The target is a CopG-family ribbon-helix-helix protein from Cardiobacterium: MQQHEFTRMQVRLPEELYAQLKEICEKKRLSLNQYFLEALEQAVRFEKRRNRRLIYNDWNTKHSSAQDFTDDYILRAADGITEFLADHPQYELVNIETRPSGLRLWYTYPIDEYGREVR

The starting design is an 83-residue minibinder: SEEARRAILQARAILRIRSGKYTPEQLKEANDILDNLAKKYRENPTEKTLEAAISAGAAANRYSEDPERLLEIFKRLNELASQ

In silico complex, binder last:
């Protein structure tokens, strides 16, 4: 069980916006606090994605399909991805795609104002 | 049939890649559920068992950094596949 540290703040809302938020929260069965938390988390996530580039790398095996969940070659591909991410802590995993030939890692990395990878 | 196998394999790979976020007990429970989902689909390939397997892959992709939530979803999928 996790304990969360919370901070309290006050915000000023135009009356029309407040009324709209109440209506939205009623339809979604969310409290205003929950709505704010979700919206703020999304805004923070969007900001963190700014100045990042999406790309993929493949870890291929010699077999043409991944039909055995206990097959050692798929586990070796996963270990390769694990090592790659450990070597690049600034990379962010987006998705793992299973392919007949192995695994594809979709990830993001930070870029500078010239589009160059930042380490 | 291939969809179910790929979805389960996807979930296993993600759990292995993200294993540092999980306790050994959480990893065992998650993998045991995946084993059961694969078994249920293999023994009885219905829309229910297919959908449970696909949902496990999707959930792993979305919630891999939240072990408690992922396990909650896996437990529900395990129940649905056992109906």

The site lies where a target helix, carrying Leu75, Ala78, Asp79 and Ile81, meets strands carrying Leu93, Asn95, Ile96, Thr98 and Leu103. The binder lays helix 1 across this largely hydrophobic surface, while its helix 3 reaches target Asn95. All structures and binding changes here are computed, not measured.

## Variant 1: R12I+I17L

Binder Arg12 has no steady partner, while Ile17 sits against target Ala78, Ile81 and Ile96. The prediction marks R12I+I17L as affinity-lowering, so the starting design remains the current lead. No reliable pose emerges. Leucine's different branching may fit poorly, but either mutation could be responsible.

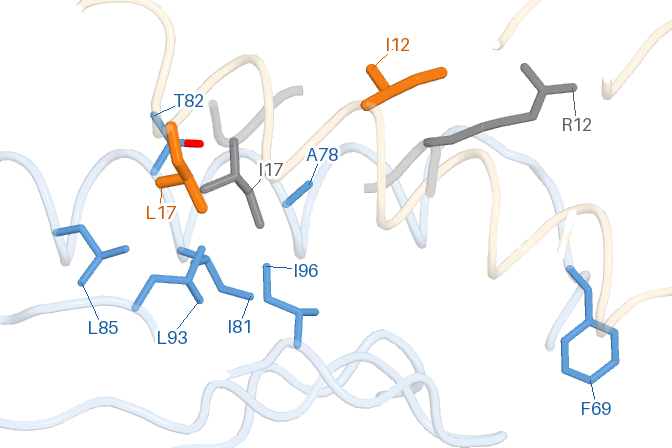
R12I+I17L with target Phe69, Ala78, Ile81 and Ile96, showing old side chains in gray, new ones in orange and target residues in blue. Only one of the repeated predictions is pictured each time, with dashes for its possible hydrogen bonds; a bond that most other predictions lack is treated as absent in the text.

## Variant 2: I14V+L80E

Binder Ile14 touches target Ile96, and Leu80 makes no steady contact. Our model estimates that I14V+L80E boosts binding, making it the current lead. The smaller Val14 still reaches target Ile96. Binder Asn61 gains packing against target Asn95, while binder Gln10 loses its hydrogen bond to the target backbone. These changes do not reveal which mutation helps.

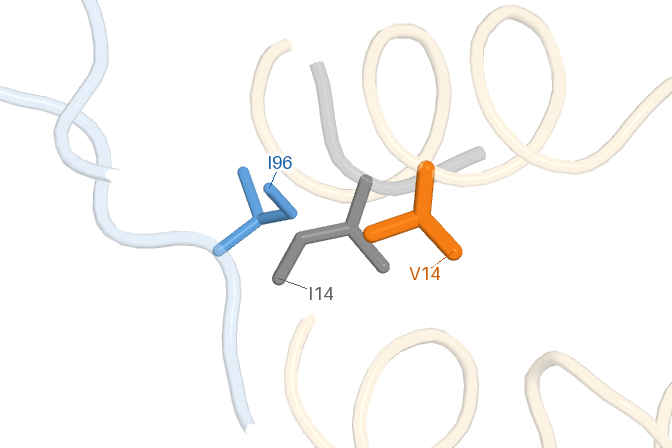
I14V beside target Ile96.

## Variant 3: R5Y+N61F

Binder Arg5 contacts target Phe69, and binder Asn61 hydrogen-bonds to target Asn95 and the Ile96 backbone. The predicted consequence of R5Y+N61F is greatly weakened binding. The binder cannot be placed with confidence, perhaps because phenylalanine adds bulk and cannot make asparagine's hydrogen bonds, though Tyr5 may contribute.

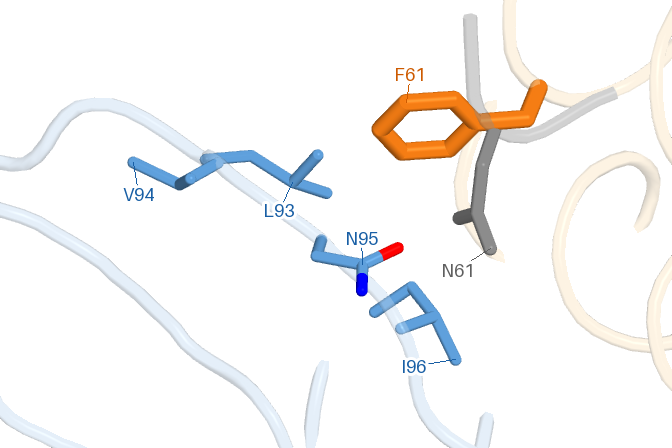
N61F with target Leu93, Val94, Asn95 and Ile96.

## Variant 4: I17T+R18W

Binder Ile17 occupies the target's Ala78, Ile81 and Ile96 patch, and Arg18 rests on target Leu93. I17T+R18W makes modelled binding much weaker. There is no dependable pose to inspect. Threonine's hydroxyl plausibly suits the greasy patch poorly, and tryptophan may crowd its edge.

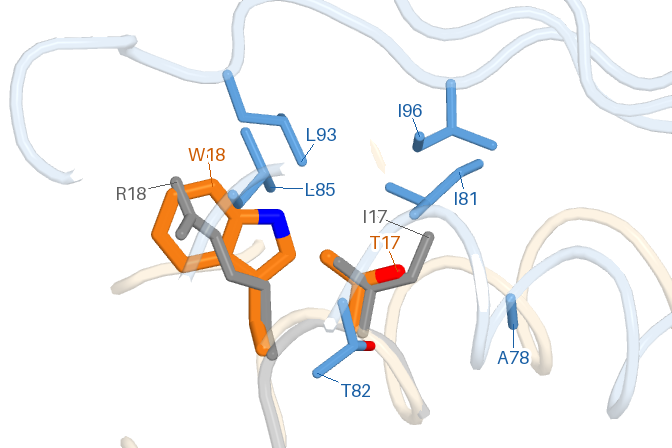
I17T+R18W laid onto the earlier pose, with target Ala78, Ile81, Leu93 and Ile96.

## Variant 5: R5A

Binder Arg5 lies against target Phe69 and hydrogen-bonds to its backbone. The model flags R5A as probably indistinguishable from the current lead, and it is not kept. Ala5 has no steady contact, so those interactions appear dispensable. That casts more suspicion on N61F in variant 3, although tyrosine could clash where alanine does not.

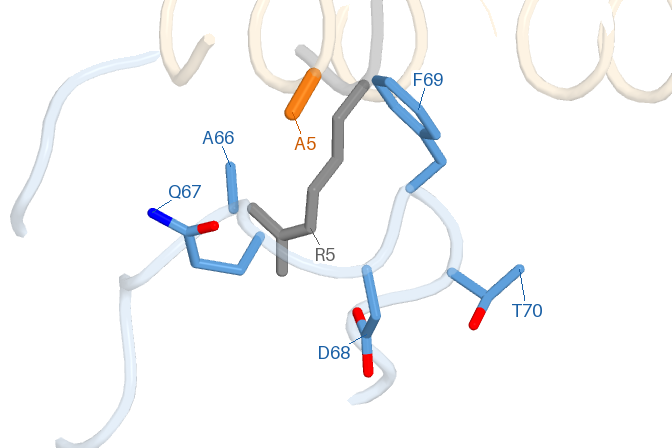
R5A with target Asp68, Phe69 and Thr70.

## Variant 6: L9K+I17G

Binder Leu9 touches target Asp71 and Ile74, while Ile17 covers the patch around target Ile81. L9K+I17G is predicted to be strongly affinity-lowering. No convincing complex forms. Glycine removes the hydrophobic side chain and tends to destabilize helices, either of which could matter, but the lysine's share is unknown.

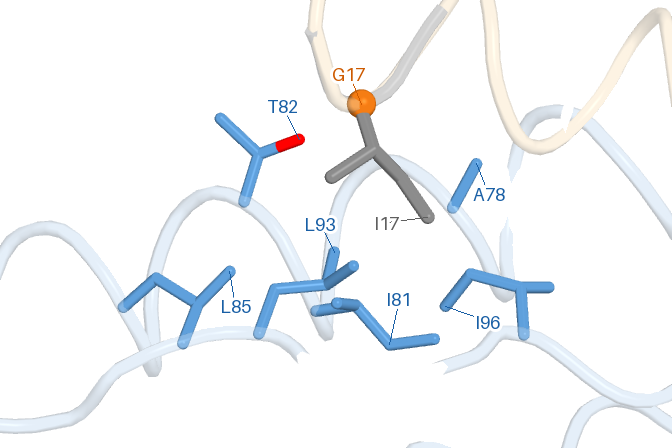
I17G laid onto the earlier pose, with target Ala78, Ile81 and Ile96.

## Variant 7: A13E

The methyl group of binder Ala13 meets target Leu103. Our model estimates that A13E sharply diminishes binding. The pose becomes uncertain, probably because a larger, charged side chain is forced into a tight, nonpolar space where it must shed water.

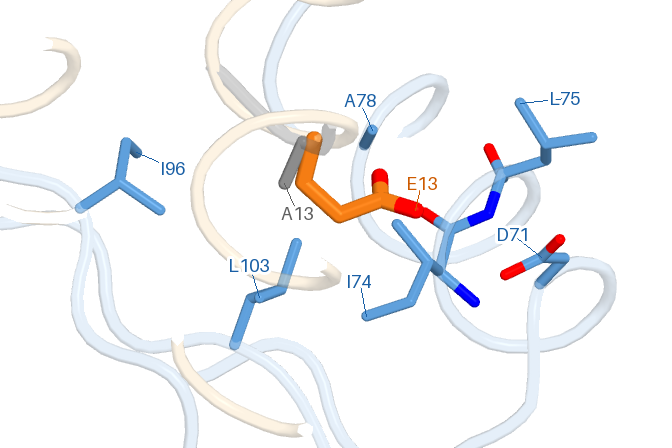
A13E laid onto the earlier pose, with target Ile74, Leu75, Ala78 and Leu103.

## Variant 8: L9D+E72Q

Binder Leu9 leans on target Asp71 and Ile74, while Glu72 has no steady partner. The computed consequence of L9D+E72Q is roughly preserved binding, and the current lead stays. Asp9 still touches target Ile74 but brings a negative charge near target Asp71. Either the repulsion is modest or E72Q offsets it.

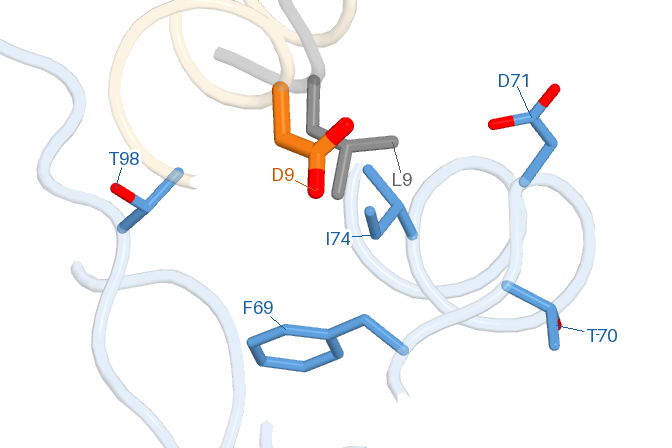
L9D with target Phe69, Asp71 and Ile74.

## Variant 9: R12N+N61S

In the current lead, binder Arg12 forms a salt bridge with target Asp71, and binder Asn61 hydrogen-bonds to target Asn95 and Ile96. R12N+N61S makes predicted binding far weaker. No trustworthy pose remains. Asparagine cannot keep the salt bridge and serine may be too short to reach the strand, so both are plausible causes.

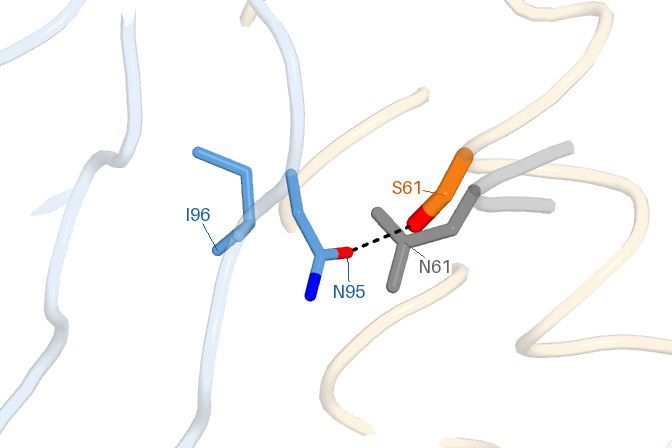
N61S with target Asn95 and Ile96.

## Variant 10: R16N+E72D

Binder Arg16 stretches over target Leu75 and Ala78 to form a salt bridge with Asp79, while binder Glu72 makes no steady contact. The model flags R16N+E72D as probably looser than the current lead. Asn16 retains only target Ala78. Lost reach and charge are the likely explanation, though E72D is not tested separately.

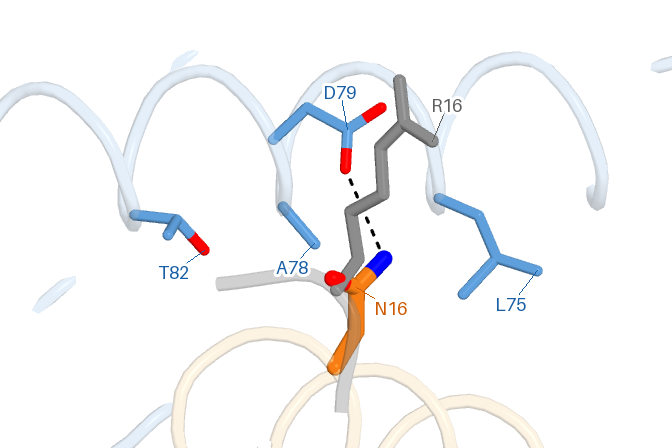
R16N with target Leu75, Ala78 and Asp79.

## Variant 11: L9E

This mutation alone replaces binder Leu9, the neighbor of target Asp71 and Ile74. The prediction labels L9E affinity-lowering. Glu9 touches target Phe69 and Ile74, with its charge close to Asp71. Repulsion may contribute, but aspartate is tolerated here alongside E72Q, and the contacts do not explain the difference.

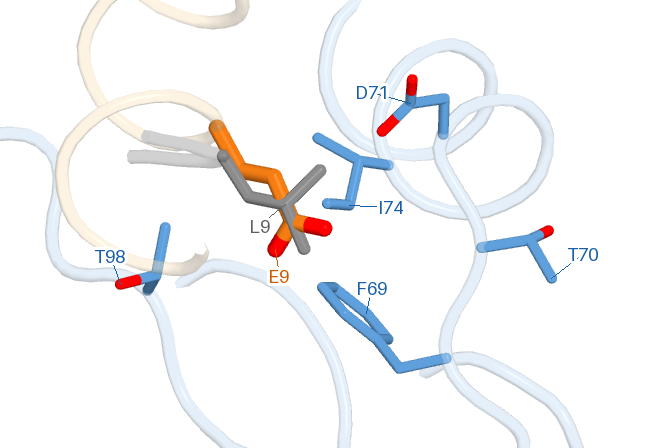
L9E with target Phe69, Asp71 and Ile74.

## Variant 12: G57K

Gly57, in binder helix 3, has no steady target contact. Our model estimates that G57K boosts binding, and it joins the current lead. Lys57 only grazes target Thr98, but the pose shifts. Binder Asn61 trades target Asn95 for a hydrogen bond to Thr98, binder Arg18 gains target Ile96, and binder Ala13 leaves target Leu103. The benefit may come from this repositioning, or from a steadier helix without glycine.

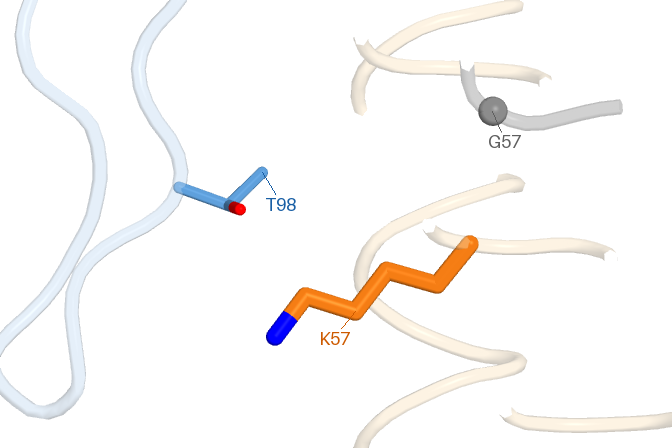
G57K beside target Thr98.

## Variant 13: R6L+R16Y

Binder Arg6 touches target Phe69, and Arg16 still engages target Leu75, Ala78 and Asp79. The expected consequence of R6L+R16Y is severely weakened binding. The model finds no reliable placement. Removing two positive charges, including the partner of target Asp79, may be costly, but their effects cannot be separated.

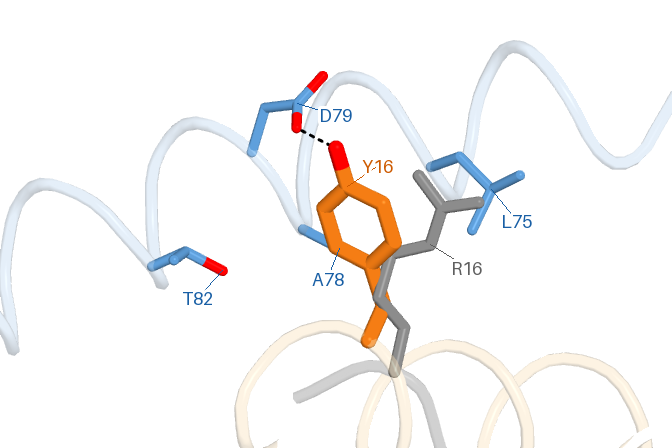
R16Y with target Leu75, Ala78 and Asp79.

## Variant 14: E2G+Q10E

Binder Glu2 just brushes target Gln67, and binder Gln10 rests on target Thr98. E2G+Q10E makes predicted binding stronger, and both mutations enter the current lead. Gly2 has no steady contact, while Glu10 lies along target Ile96, Glu97 and Thr98, hydrogen-bonding to Thr98's backbone and side chain.

The pose shifts again. Binder Leu9 and Arg12 gain target Leu75, while binder Arg18 loses its packing and Asn61 its bond to target Thr98. A carboxylate is a good hydrogen-bond acceptor, which may explain the gain, although E2G could also contribute.

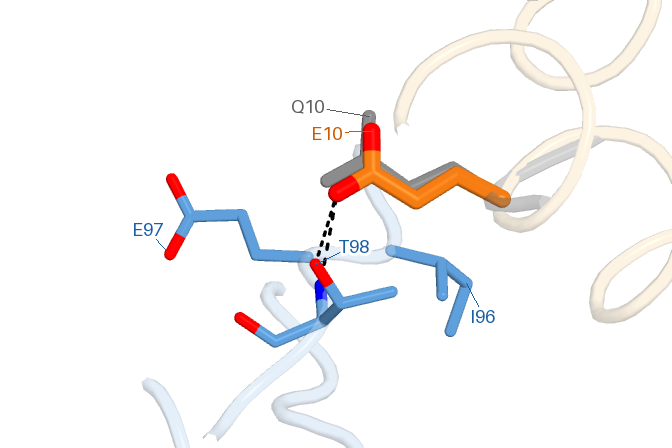
Q10E with target Ile96, Glu97 and Thr98, the old binder laid onto the new pose.

## Variant 15: R16Y+Q83R

Binder Arg16 pairs with target Asp79, and the binder's terminal Gln83 skims target Arg29. The model flags R16Y+Q83R as probably looser than the current lead. Tyr16 hydrogen-bonds to target Asp79 but gives up the salt bridge and Leu75, and binder Arg12, Ala13 and Ile17 each lose an interaction. Arg83 also puts a positive charge near target Arg29, so both mutations may hurt.

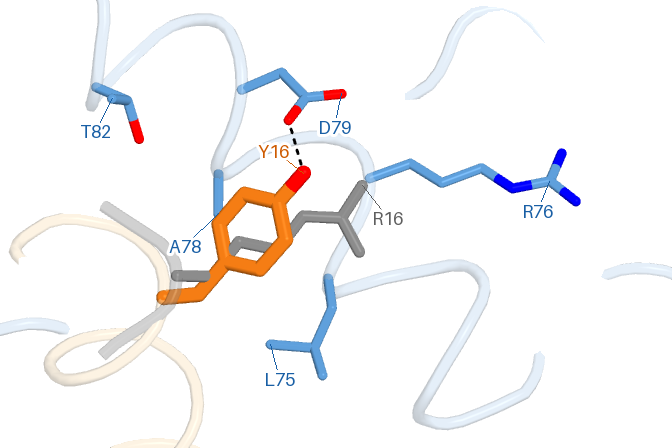
R16Y with target Leu75, Arg76, Ala78 and Asp79.

## Variant 16: E10R+E68M

Binder Glu10 hydrogen-bonds to target Thr98, and binder Glu68 touches target Met1. E10R+E68M is predicted to be strongly affinity-lowering. In a shifted pose, Arg10 bonds instead to the backbone of target Arg99 and Pro100, while Met68 has no steady contact. Arginine's side chain cannot accept hydrogen bonds as glutamate's does, a likely cause that this pair does not isolate.

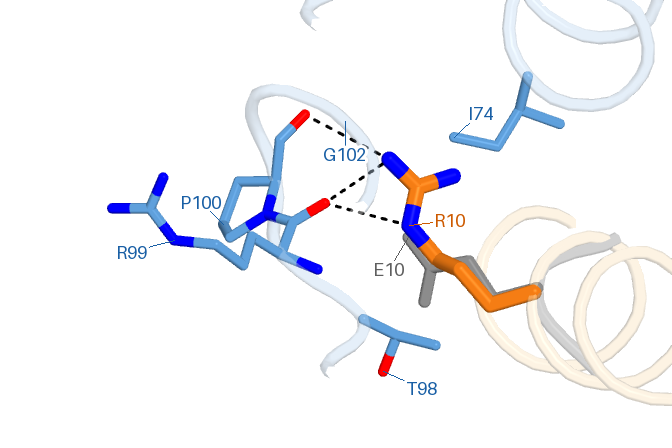
E10R with target Ile74, Thr98, Arg99 and Pro100, the old binder laid onto the new pose.

## The final design

The best design is variant 14, carrying E2G+Q10E+I14V+G57K+L80E. It is predicted to bind far better than the start, with a confidently modelled interface.

Its sequence is: SGEARRAILEARAVLRIRSGKYTPEQLKEANDILDNLAKKYRENPTEKTLEAAISAKAAANRYSEDPERLLEIFKRLNEEASQ

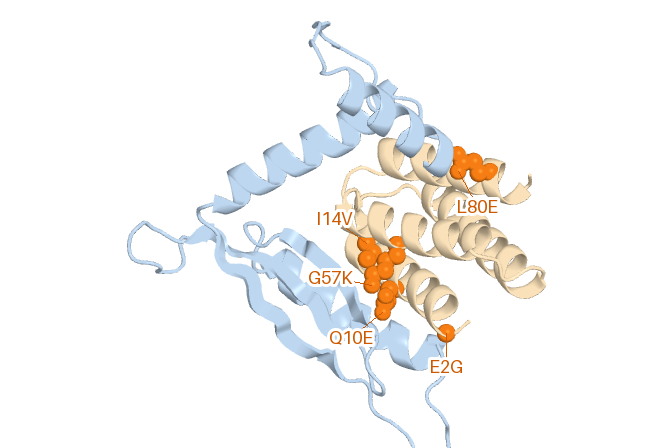
The final complex, with the target pale blue, the binder pale orange and side chains that differ from the start as orange spheres.

## What this target wants

The predictions favor a binder helix 1 with a compact hydrophobic center: small Ala13 against target Leu103, Val14 on target Ile96, and Ile17 among target Ala78, Ile81 and Ile96. Around it, they favor Arg16 reaching target Asp79 and Glu10 accepting hydrogen bonds from target Thr98. On binder helix 3, they favor lysine over glycine at 57 and asparagine at 61, both of which finish hydrogen-bonded to target Asn95. Of these preferences, only those at 13 and 57 rest on single mutations.

The clearest thing to avoid is a large, charged residue like glutamate at binder position 13, and glutamate at 9 is also disfavored. Paired mutations further suggest caution in replacing binder Arg12, Arg16, Ile17 or Asn61, or in reversing the charge of Glu10.